# Substitutions in a minibinder against an Immunity protein 30 domain-containing protein

The target is an Immunity protein 30 domain-containing protein from Prevotellaceae.

Target sequence: MDKIAEIKKEIEIIDTVDDSNISDLEALCEDIIELNNEGWDTAILMDPLFRILEKNPEFDFGMPGQIVHTLEKYYKKGLEQELFKSLNRKPTFYTLWMLNRIINGTSDSKEKECYLEMLRNILQMEIPDYLKEQTQYLINLYL

Starting binder, the first template: NKEILKKLRKILEKYDLEELLEFREAVVNVAMIYFPPGNEEEDELLENMYKLASKFIKIREEEQ

Here is the predicted structure of the unmutated complex.
């Protein structure tokens, strides 16, 4: 079993994140970054990381934390597409944060409007009030 | 960044609980609002500012 497939399985079996396993997850993230720096194609590992965020919507991963930092290594290298899939499945505090950071990194007005439309679509989804409030806050930044 | 955190500690020592909570919320908002993806040094500084404010918040809550 190759290293990437092994890491994928180790992440996929994690459902609940708590103080007992967060350091193990962060160590797996460091392994992903190391493989990516060595030139390995690690993009398949984005999906299980997004699913960790989706399964743990109220866990404090940090500011923004190692999962988000790892995912942001794929900025303009597939991150946007995987983020959109995650947001369509289940928006979270962190994936909304990531969407806003991508908006900040976008100078093309047509591309930026696509991301702003995603924010508006998320506001219409069946989500908890705290996420509606966050989403509305982010929309208001761009009025 | 060590120098910035030293100065911040001296400021936060003087804040009451409400000021500390407002400061910490401002740190979260700055982190969320102003940076594109991949700002590792800025994220680290903001995380340390958040942690430092959280320390003083805990102290002030214990003083109540």
């Amino acid at each position: 079993m190759d290293k990437i497939a092994e890491i994928k399985k180790e992440i996929e079996i994690i459902d609940t994140v708590d103080d007992s396993n967060i350091s193990d997850l962060e160590a797996l993230c460091e392994d992903i970054i190391e493989l990516n720096n060595e030139g390995w194609d690690t993009a398949i590992l984005m999906d299980p990381l997004f699913r960790i965020l989706e399964k743990n919507p109220e866990f404090d991963f940090g500011m923004p934390g190692q999962i988000v930092h790892t995912l942001e290594k794929y900025y303009k290298k597939g991150l946007e597409q995987e983020l959109f899939k995650s947001l369509n499945r289940k928006p979270t505090f962190y994936t909304l944060w990531m969407l806003n950071r991508i908006i900040n990194g976008t100078s093309d007005s047509k591309e930026k409007e696509c991301y702003l439309e995603m924010l508006r679509n998320i506001l219409q989804m069946e989500i908890p009030d705290y996420l509606k409030e966050q989403t509305q806050y982010l929309i208001n930044l761009y009025l | 960044n060590k120098e910035i955190l030293k100065k911040l500690r001296k400021i936060l020592e003087k804040y009451d609980l409400e000021e500390l909570l407002e400061f910490r919320e401002a740190v979260v908002n700055v982190a969320m609002i102003y940076f594109p993806p991949g700002n590792e040094e800025e994220d680290e500084l903001l995380e340390n500012m958040y942690k430092l404010a959280s320390k003083f918040i805990k102290i002030r809550e214990e003083e109540q």

All structures and binding effects described here are computational predictions that only experiments could confirm.

## V28N, Y34R, E40L and D43N

In binder helix 2, Val28 contacts target Met63 and Tyr34 grazes target Asn104. In helix 3, Glu40 and Asp43 form salt bridges to target Lys73 and Arg101, and Asp43 also contacts target Pro64 and His69. The predicted outcome of substituting all four is a loss of binding. Both salt bridges disappear, as does contact between binder Ala31 and target Trp97. Lost charge pairing is a plausible cause, although no substitution is isolated.

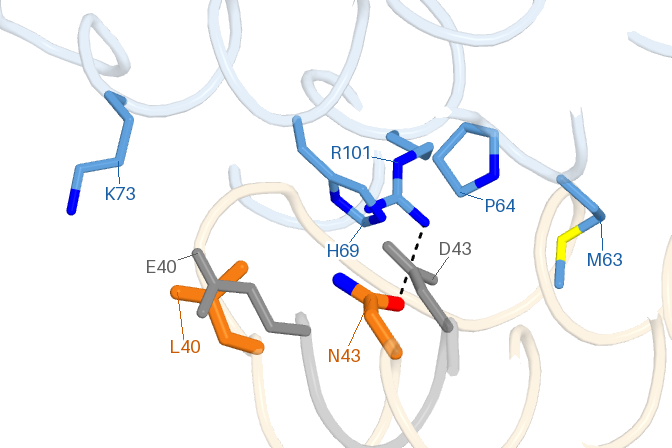
D43N and E40L are shown with old side chains in gray, new ones in orange, and target Met63, Pro64, His69, Lys73 and Arg101 in blue. Each close-up shows one of several predicted models, with close polar atoms joined by dashes; the discussion ignores those that don't recur across predictions.

## N39D

Asn39, in the binder loop between helices 2 and 3, only brushes target Arg101. With N39D, predicted binding suffers. Asp39 makes no lasting target contact despite the nearby positive charge, and so small a contact change does not explain the result.

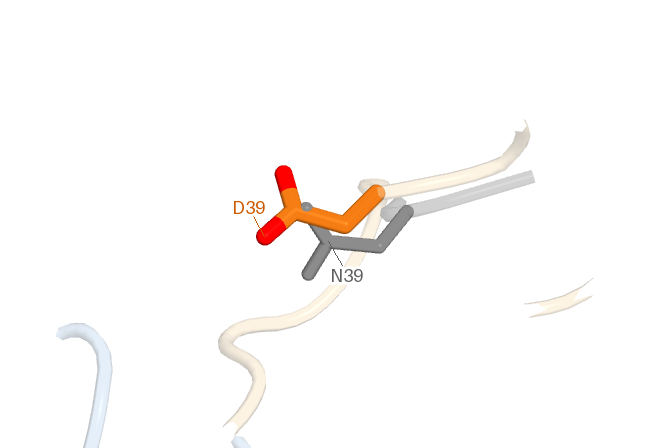
N39D is shown, with no target residue close enough to draw.

## V27A and Y34E

Val27 and Tyr34 of binder helix 2 make marginal contact with target Met63 and Asn104, respectively. The mutant's computed affinity roughly matches that of the template, which is retained. Ala27 and Glu34 remain equally peripheral, suggesting that neither side chain contributes much.

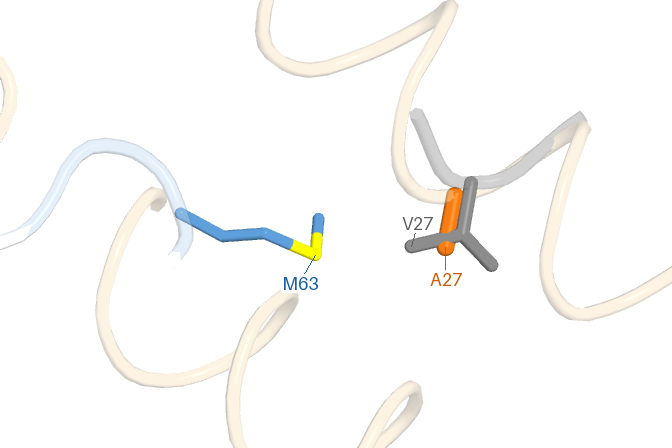
V27A is shown beside target Met63.

## A31G and E47D

Ala31 in binder helix 2 rests against target Trp97 and hydrogen-bonds to it through the backbone, while Glu47 in helix 3 contacts target Met63. Carrying A31G and E47D, the modelled complex appears more stable, and this mutant becomes the template.

The Gly31 backbone now bonds to target Arg101, and Asp47 bonds to the backbone of target Met63. Binder Val28 gains contact with target Phe93 and Trp97, binder Met32 trades target Gln134 for Asn100, and binder Asp43 loses target Pro64 and His69. The smaller side chains may let the helices settle differently, but their contributions cannot be separated.

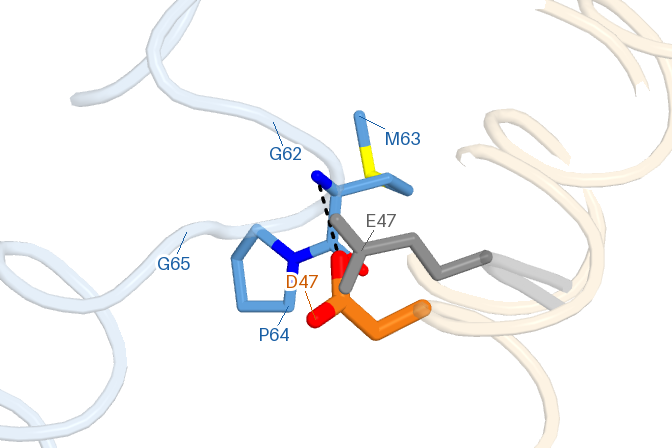
E47D is shown with target Gly62, Met63, Pro64 and Gly65.

## F35V

Phe35, in the binder loop, hydrogen-bonds to target Arg101 through its backbone. Predicted affinity after F35V stands below that of the template. Val35 keeps the bond, but binder Val28 loses target Phe93. A small, β-branched side chain may support the loop and adjoining helix less well.

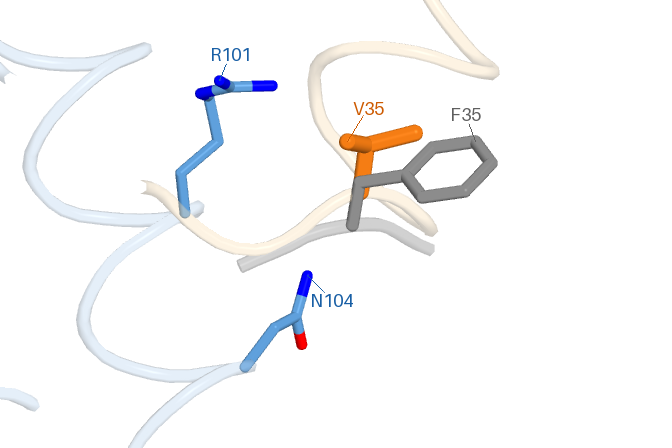
F35V is shown with target Arg101 and Asn104.

## F35Y

This substitution adds a hydroxyl to binder Phe35, whose backbone bonds to target Arg101. The predicted outcome is no real change in binding, and the template keeps Phe35. Tyr35 only skims target Arg101 and Asn104, so side-chain bulk may matter more here than that particular bond.

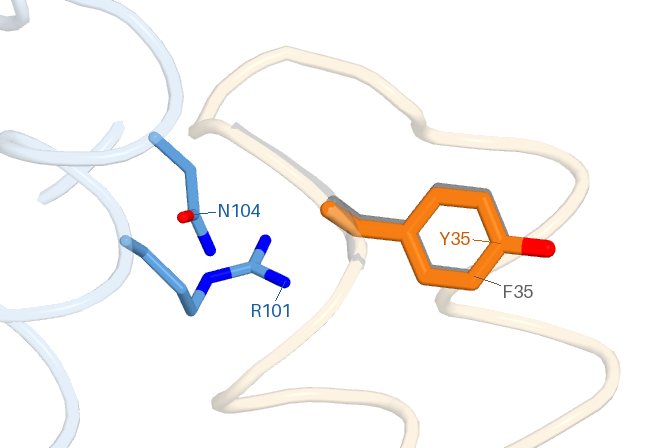
F35Y is shown with target Arg101 and Asn104.

## D47I and Y50F

In binder helix 3, Asp47 bonds to the backbone of target Met63, while Tyr50 bonds to target Asp60 and lies against Gly62 and Met63. With D47I and Y50F, predicted binding suffers severely. The binder cannot be placed reliably, so its new contacts are unknown. Both substitutions remove hydrogen-bonding groups, which may be needed to hold this target loop.

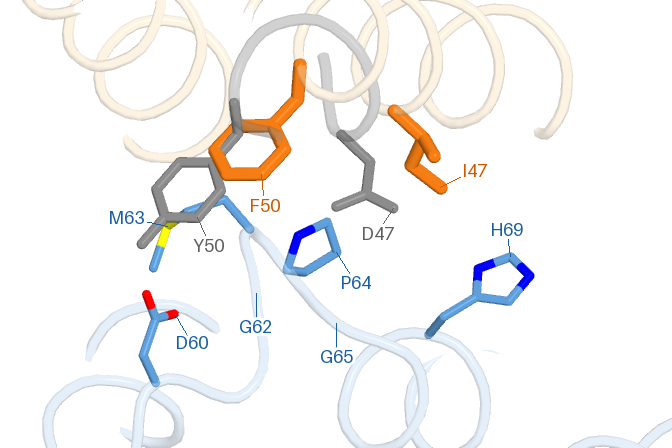
Y50F and D47I are shown with target Asp60, Gly62, Met63, Pro64 and His69.

## I33T, P36R, G38Q and D47V

Binder Ile33, in helix 2, lies against target Tyr137 and Leu141. Loop residues Pro36 and Gly38 respectively bond to and graze target Arg101, and Asp47 bonds to target Met63. The mutant's computed affinity falls far below the template's, and no dependable arrangement emerges. Reduced hydrophobicity at position 33 and loss of the Asp47 carboxylate are possible causes.

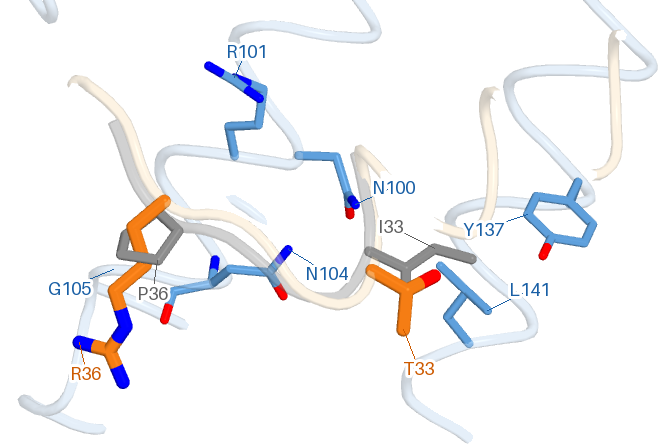
I33T and P36R are shown with target Arg101, Asn104, Tyr137 and Leu141.

## G31E and P36Y

Binder Gly31 and Pro36 both make backbone hydrogen bonds to target Arg101. Carrying G31E and P36Y, the modelled complex appears much less stable than with the template. Glu31 gains a salt bridge to target Arg101 and touches Met63 and Pro64, and Tyr36 meets target Asn104 and Gly105. However, binder Val28 loses target Phe93 and Trp97, and binder Met32 loses target Asn100. Bulk at position 31 may displace helix 2, outweighing the new contacts.

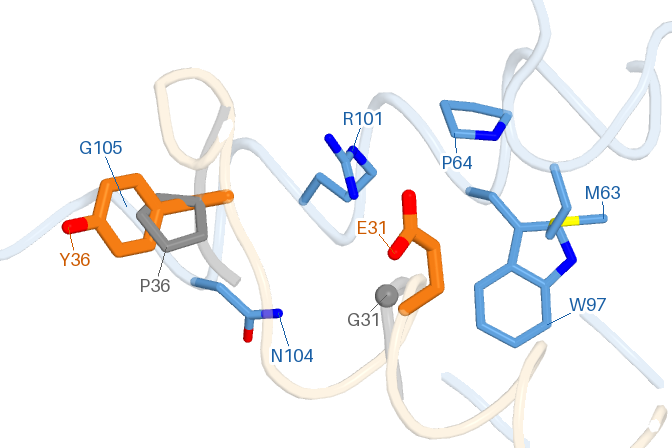
G31E and P36Y are shown with target Met63, Trp97, Arg101 and Asn104.

## F35E and G38D

In the binder loop, the Phe35 backbone bonds to target Arg101, which Gly38 lightly touches. Predicted affinity after F35E and G38D stands far below that of the template. Glu35 contacts target Gly105 instead, Asp38 finds no steady partner, and helix 2 loses contacts with target Trp97 and Asn100. Replacing a hydrophobic ring and a flexible glycine with acids may distort the loop.

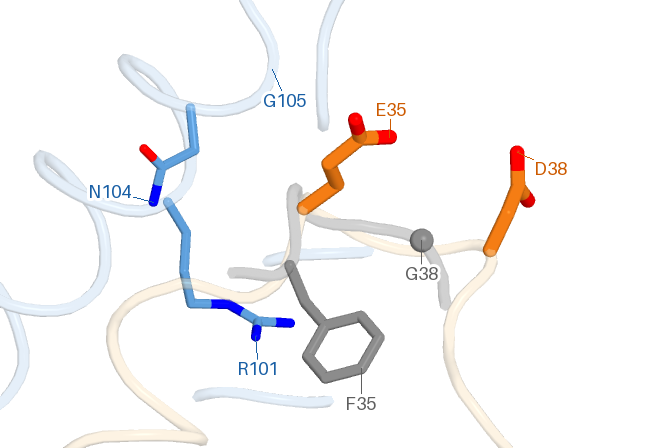
F35E and G38D are shown with target Arg101, Asn104 and Gly105.

## M32E, I33V, P36E and P37E

Binder Met32 and Ile33 together cover target Trp97, Asn100, Tyr137, Leu138 and Leu141. Binder Pro36 bonds to target Arg101, and binder Pro37 nestles among target Glu72, Tyr75, Arg101 and Ile102. The predicted outcome of these substitutions is a large loss of binding, with no trustworthy placement of the binder. Charges at the largely nonpolar sites of Met32 and Pro37 are probably costly, though neither change is tested alone.

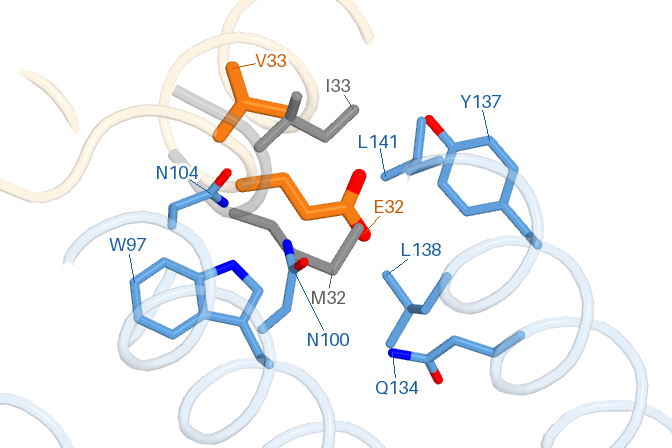
M32E and I33V are shown with target Trp97, Tyr137, Leu138 and Leu141.

## P36K

Pro36 of the binder loop engages target Arg101 through its backbone. With P36K, predicted binding improves, and the mutant becomes the template. Lys36 keeps that bond and lies along target Asn104 and Gly105, while the backbone of binder Phe35 gains a bond to target Asn104. No salt bridge forms, so the benefit probably comes from added surface contact or a freer backbone.

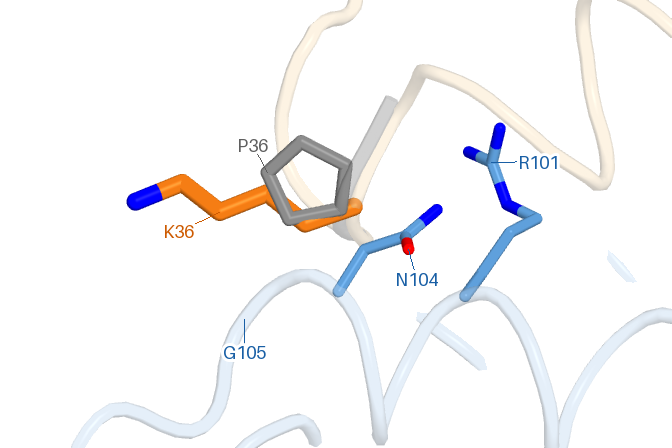
P36K is shown with target Arg101, Asn104 and Gly105.

## F35N

The backbone of binder Phe35 now bonds to target Asn104. The F35N mutant has lower computed affinity than the template. Asn35 retains the bond, but binder Val28 loses its backbone bond to target Trp97. As with valine, a smaller side chain seems to affect the interface indirectly.

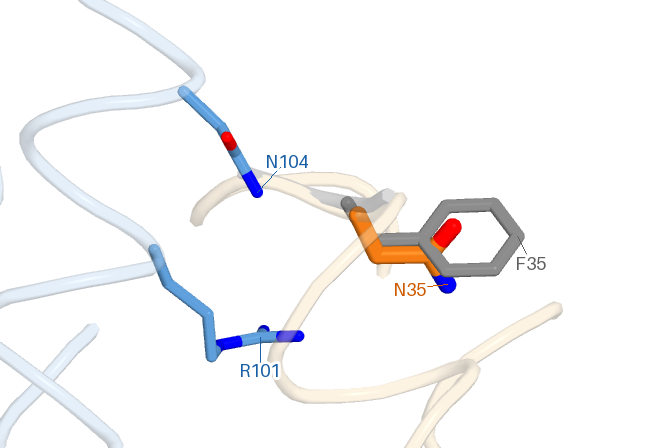
F35N is shown with target Arg101 and Asn104.

## E40Y

Glu40 in binder helix 3 pairs with target Lys73. Carrying E40Y, the modelled complex appears less stable than with the template. Tyr40 leans on target His69 and bonds to its backbone, and helix 2 contacts rearrange around target Trp97. These interactions apparently do not repay the lost salt bridge.

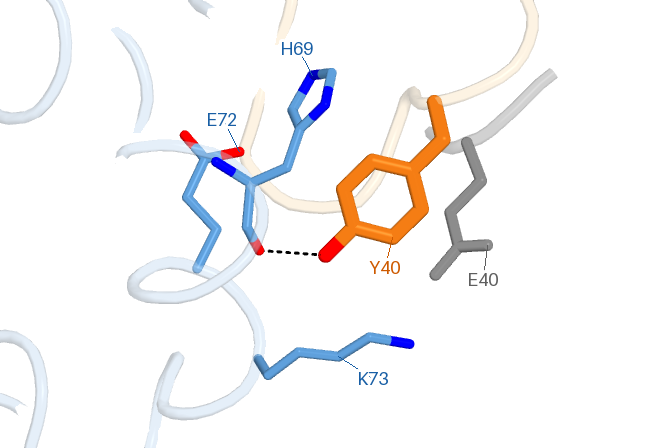
E40Y is shown with target His69, Glu72 and Lys73.

## F35Y, K36R, E40Y and L46Q

Binder Phe35 and Lys36 both contact target Asn104. In helix 3, Glu40 pairs with target Lys73 and Leu46 grazes target Met63. Predicted affinity after these substitutions stands far below that of the template. Arg36 adds a bond to the backbone of target Asn104, but the Lys73 salt bridge is lost, and binder Met32 gives up contacts with target Asn100 and Asn104. E40Y, unfavorable alone, probably contributes, but the contacts do not clearly explain the larger drop.

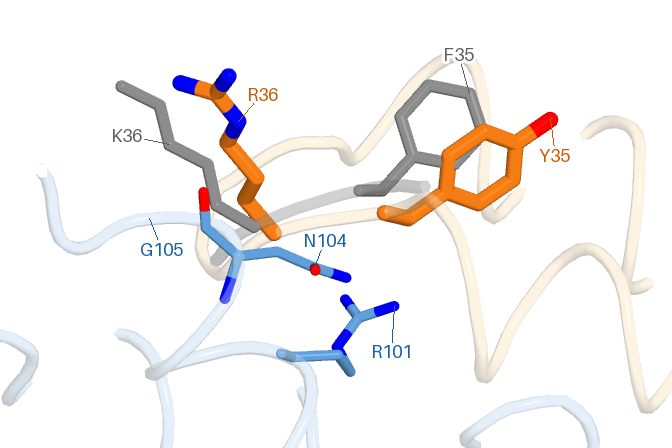
K36R and F35Y are shown with target Arg101, Asn104 and Gly105.

## G31D, M32G, E40R and D47A

Binder Gly31, Met32, Glu40 and Asp47 engage target Arg101, the Trp97 patch, Lys73 and Met63, respectively. The predicted outcome of replacing them is a large loss of binding, and the bound geometry is too uncertain to interpret. Removing the methionine side chain and placing a positive charge near target Lys73 are among the plausible causes.

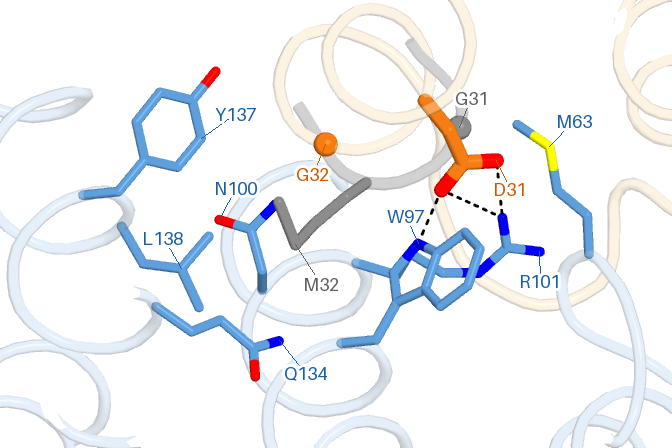
M32G and G31D are shown with target Met63, Trp97, Arg101, Tyr137 and Leu138.

## P37Q

Pro37 of the binder loop sits among target Glu72, Tyr75, Arg101 and Ile102. With P37Q, predicted binding suffers greatly. Gln37 keeps these neighbors and adds a hydrogen bond to target Glu72, yet binder Val28, Met32 and Lys36 lose contacts with target Trp97, Asn100 and Arg101, respectively. The proline ring probably fixes a loop shape on which the wider interface depends.

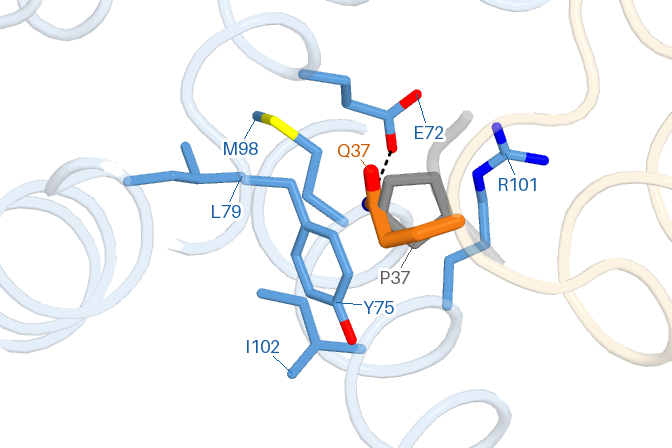
P37Q is shown with target Glu72, Tyr75, Arg101 and Ile102.

## N29D, I33V, F35L and E40D

In binder helix 2, Asn29 has no persistent target contact and Ile33 lies against target Tyr137 and Leu141. Binder Phe35 and Glu40 engage target Asn104 and Lys73, respectively. The mutant's computed affinity exceeds the template's, and all four substitutions are carried forward.

Asp29 now touches and hydrogen-bonds to target Tyr137. Val33, Leu35 and Asp40 preserve their predecessors' contacts, although binder Met32 no longer rests against target Asn100. The new bond could explain the gain, but no mutant isolates it.

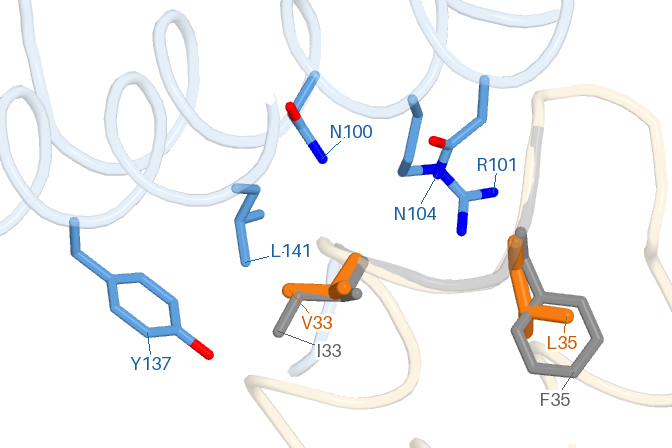
I33V and F35L are shown with target Asn100, Arg101, Asn104, Tyr137 and Leu141.

## The final design and what the predictions favor

The best design carries N29D, A31G, I33V, F35L, P36K, E40D and E47D. Its interface is modelled with confidence, and it is predicted to bind far better than the starting binder.

Final sequence: NKEILKKLRKILEKYDLEELLEFREAVVDVGMVYLKPGNDEEDELLDNMYKLASKFIKIREEEQ

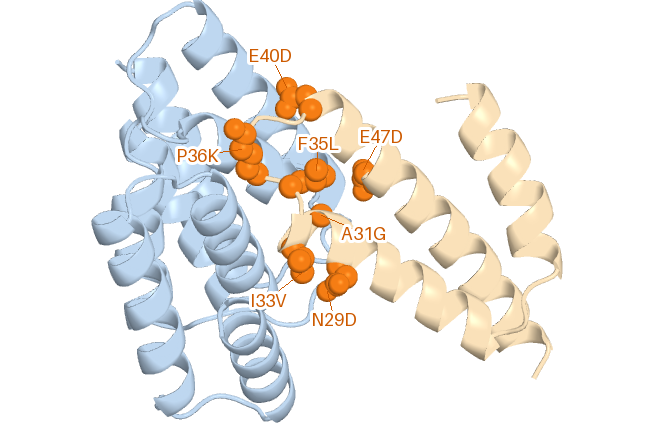
The final complex is shown with the target in pale blue, the binder in pale orange and side chains that differ from the start as orange spheres.

In binder helix 2, the predictions favor a nonpolar face: Val28 against target Met63 and Phe93, Met32 against target Trp97, Tyr137 and Leu138, and valine or isoleucine at position 33 against target Tyr137 and Leu141. Binder Gly31 and Asp29 also appear suitable, although each arrives with other substitutions.

The binder loop holds target Arg101 and Asn104 largely through its backbone. It fares best with proline at 37, lysine at 36 and a sizeable, mostly hydrophobic residue at 35. In helix 3, the favored designs place acids at 40 and 43 opposite target Lys73 and Arg101, while Asp47 and Tyr50 hydrogen-bond to the target's Met63 backbone and Asp60.

The predictions disfavor glutamine at binder position 37, valine or asparagine at 35, aspartate at 39 and loss of the acid at 40. Combined substitutions argue more tentatively against acids at 31, replacement of Met32 and nonpolar residues at 47. A new hydrogen bond or salt bridge is not expected to help if it comes at the cost of the established fit of helix 2 and the loop.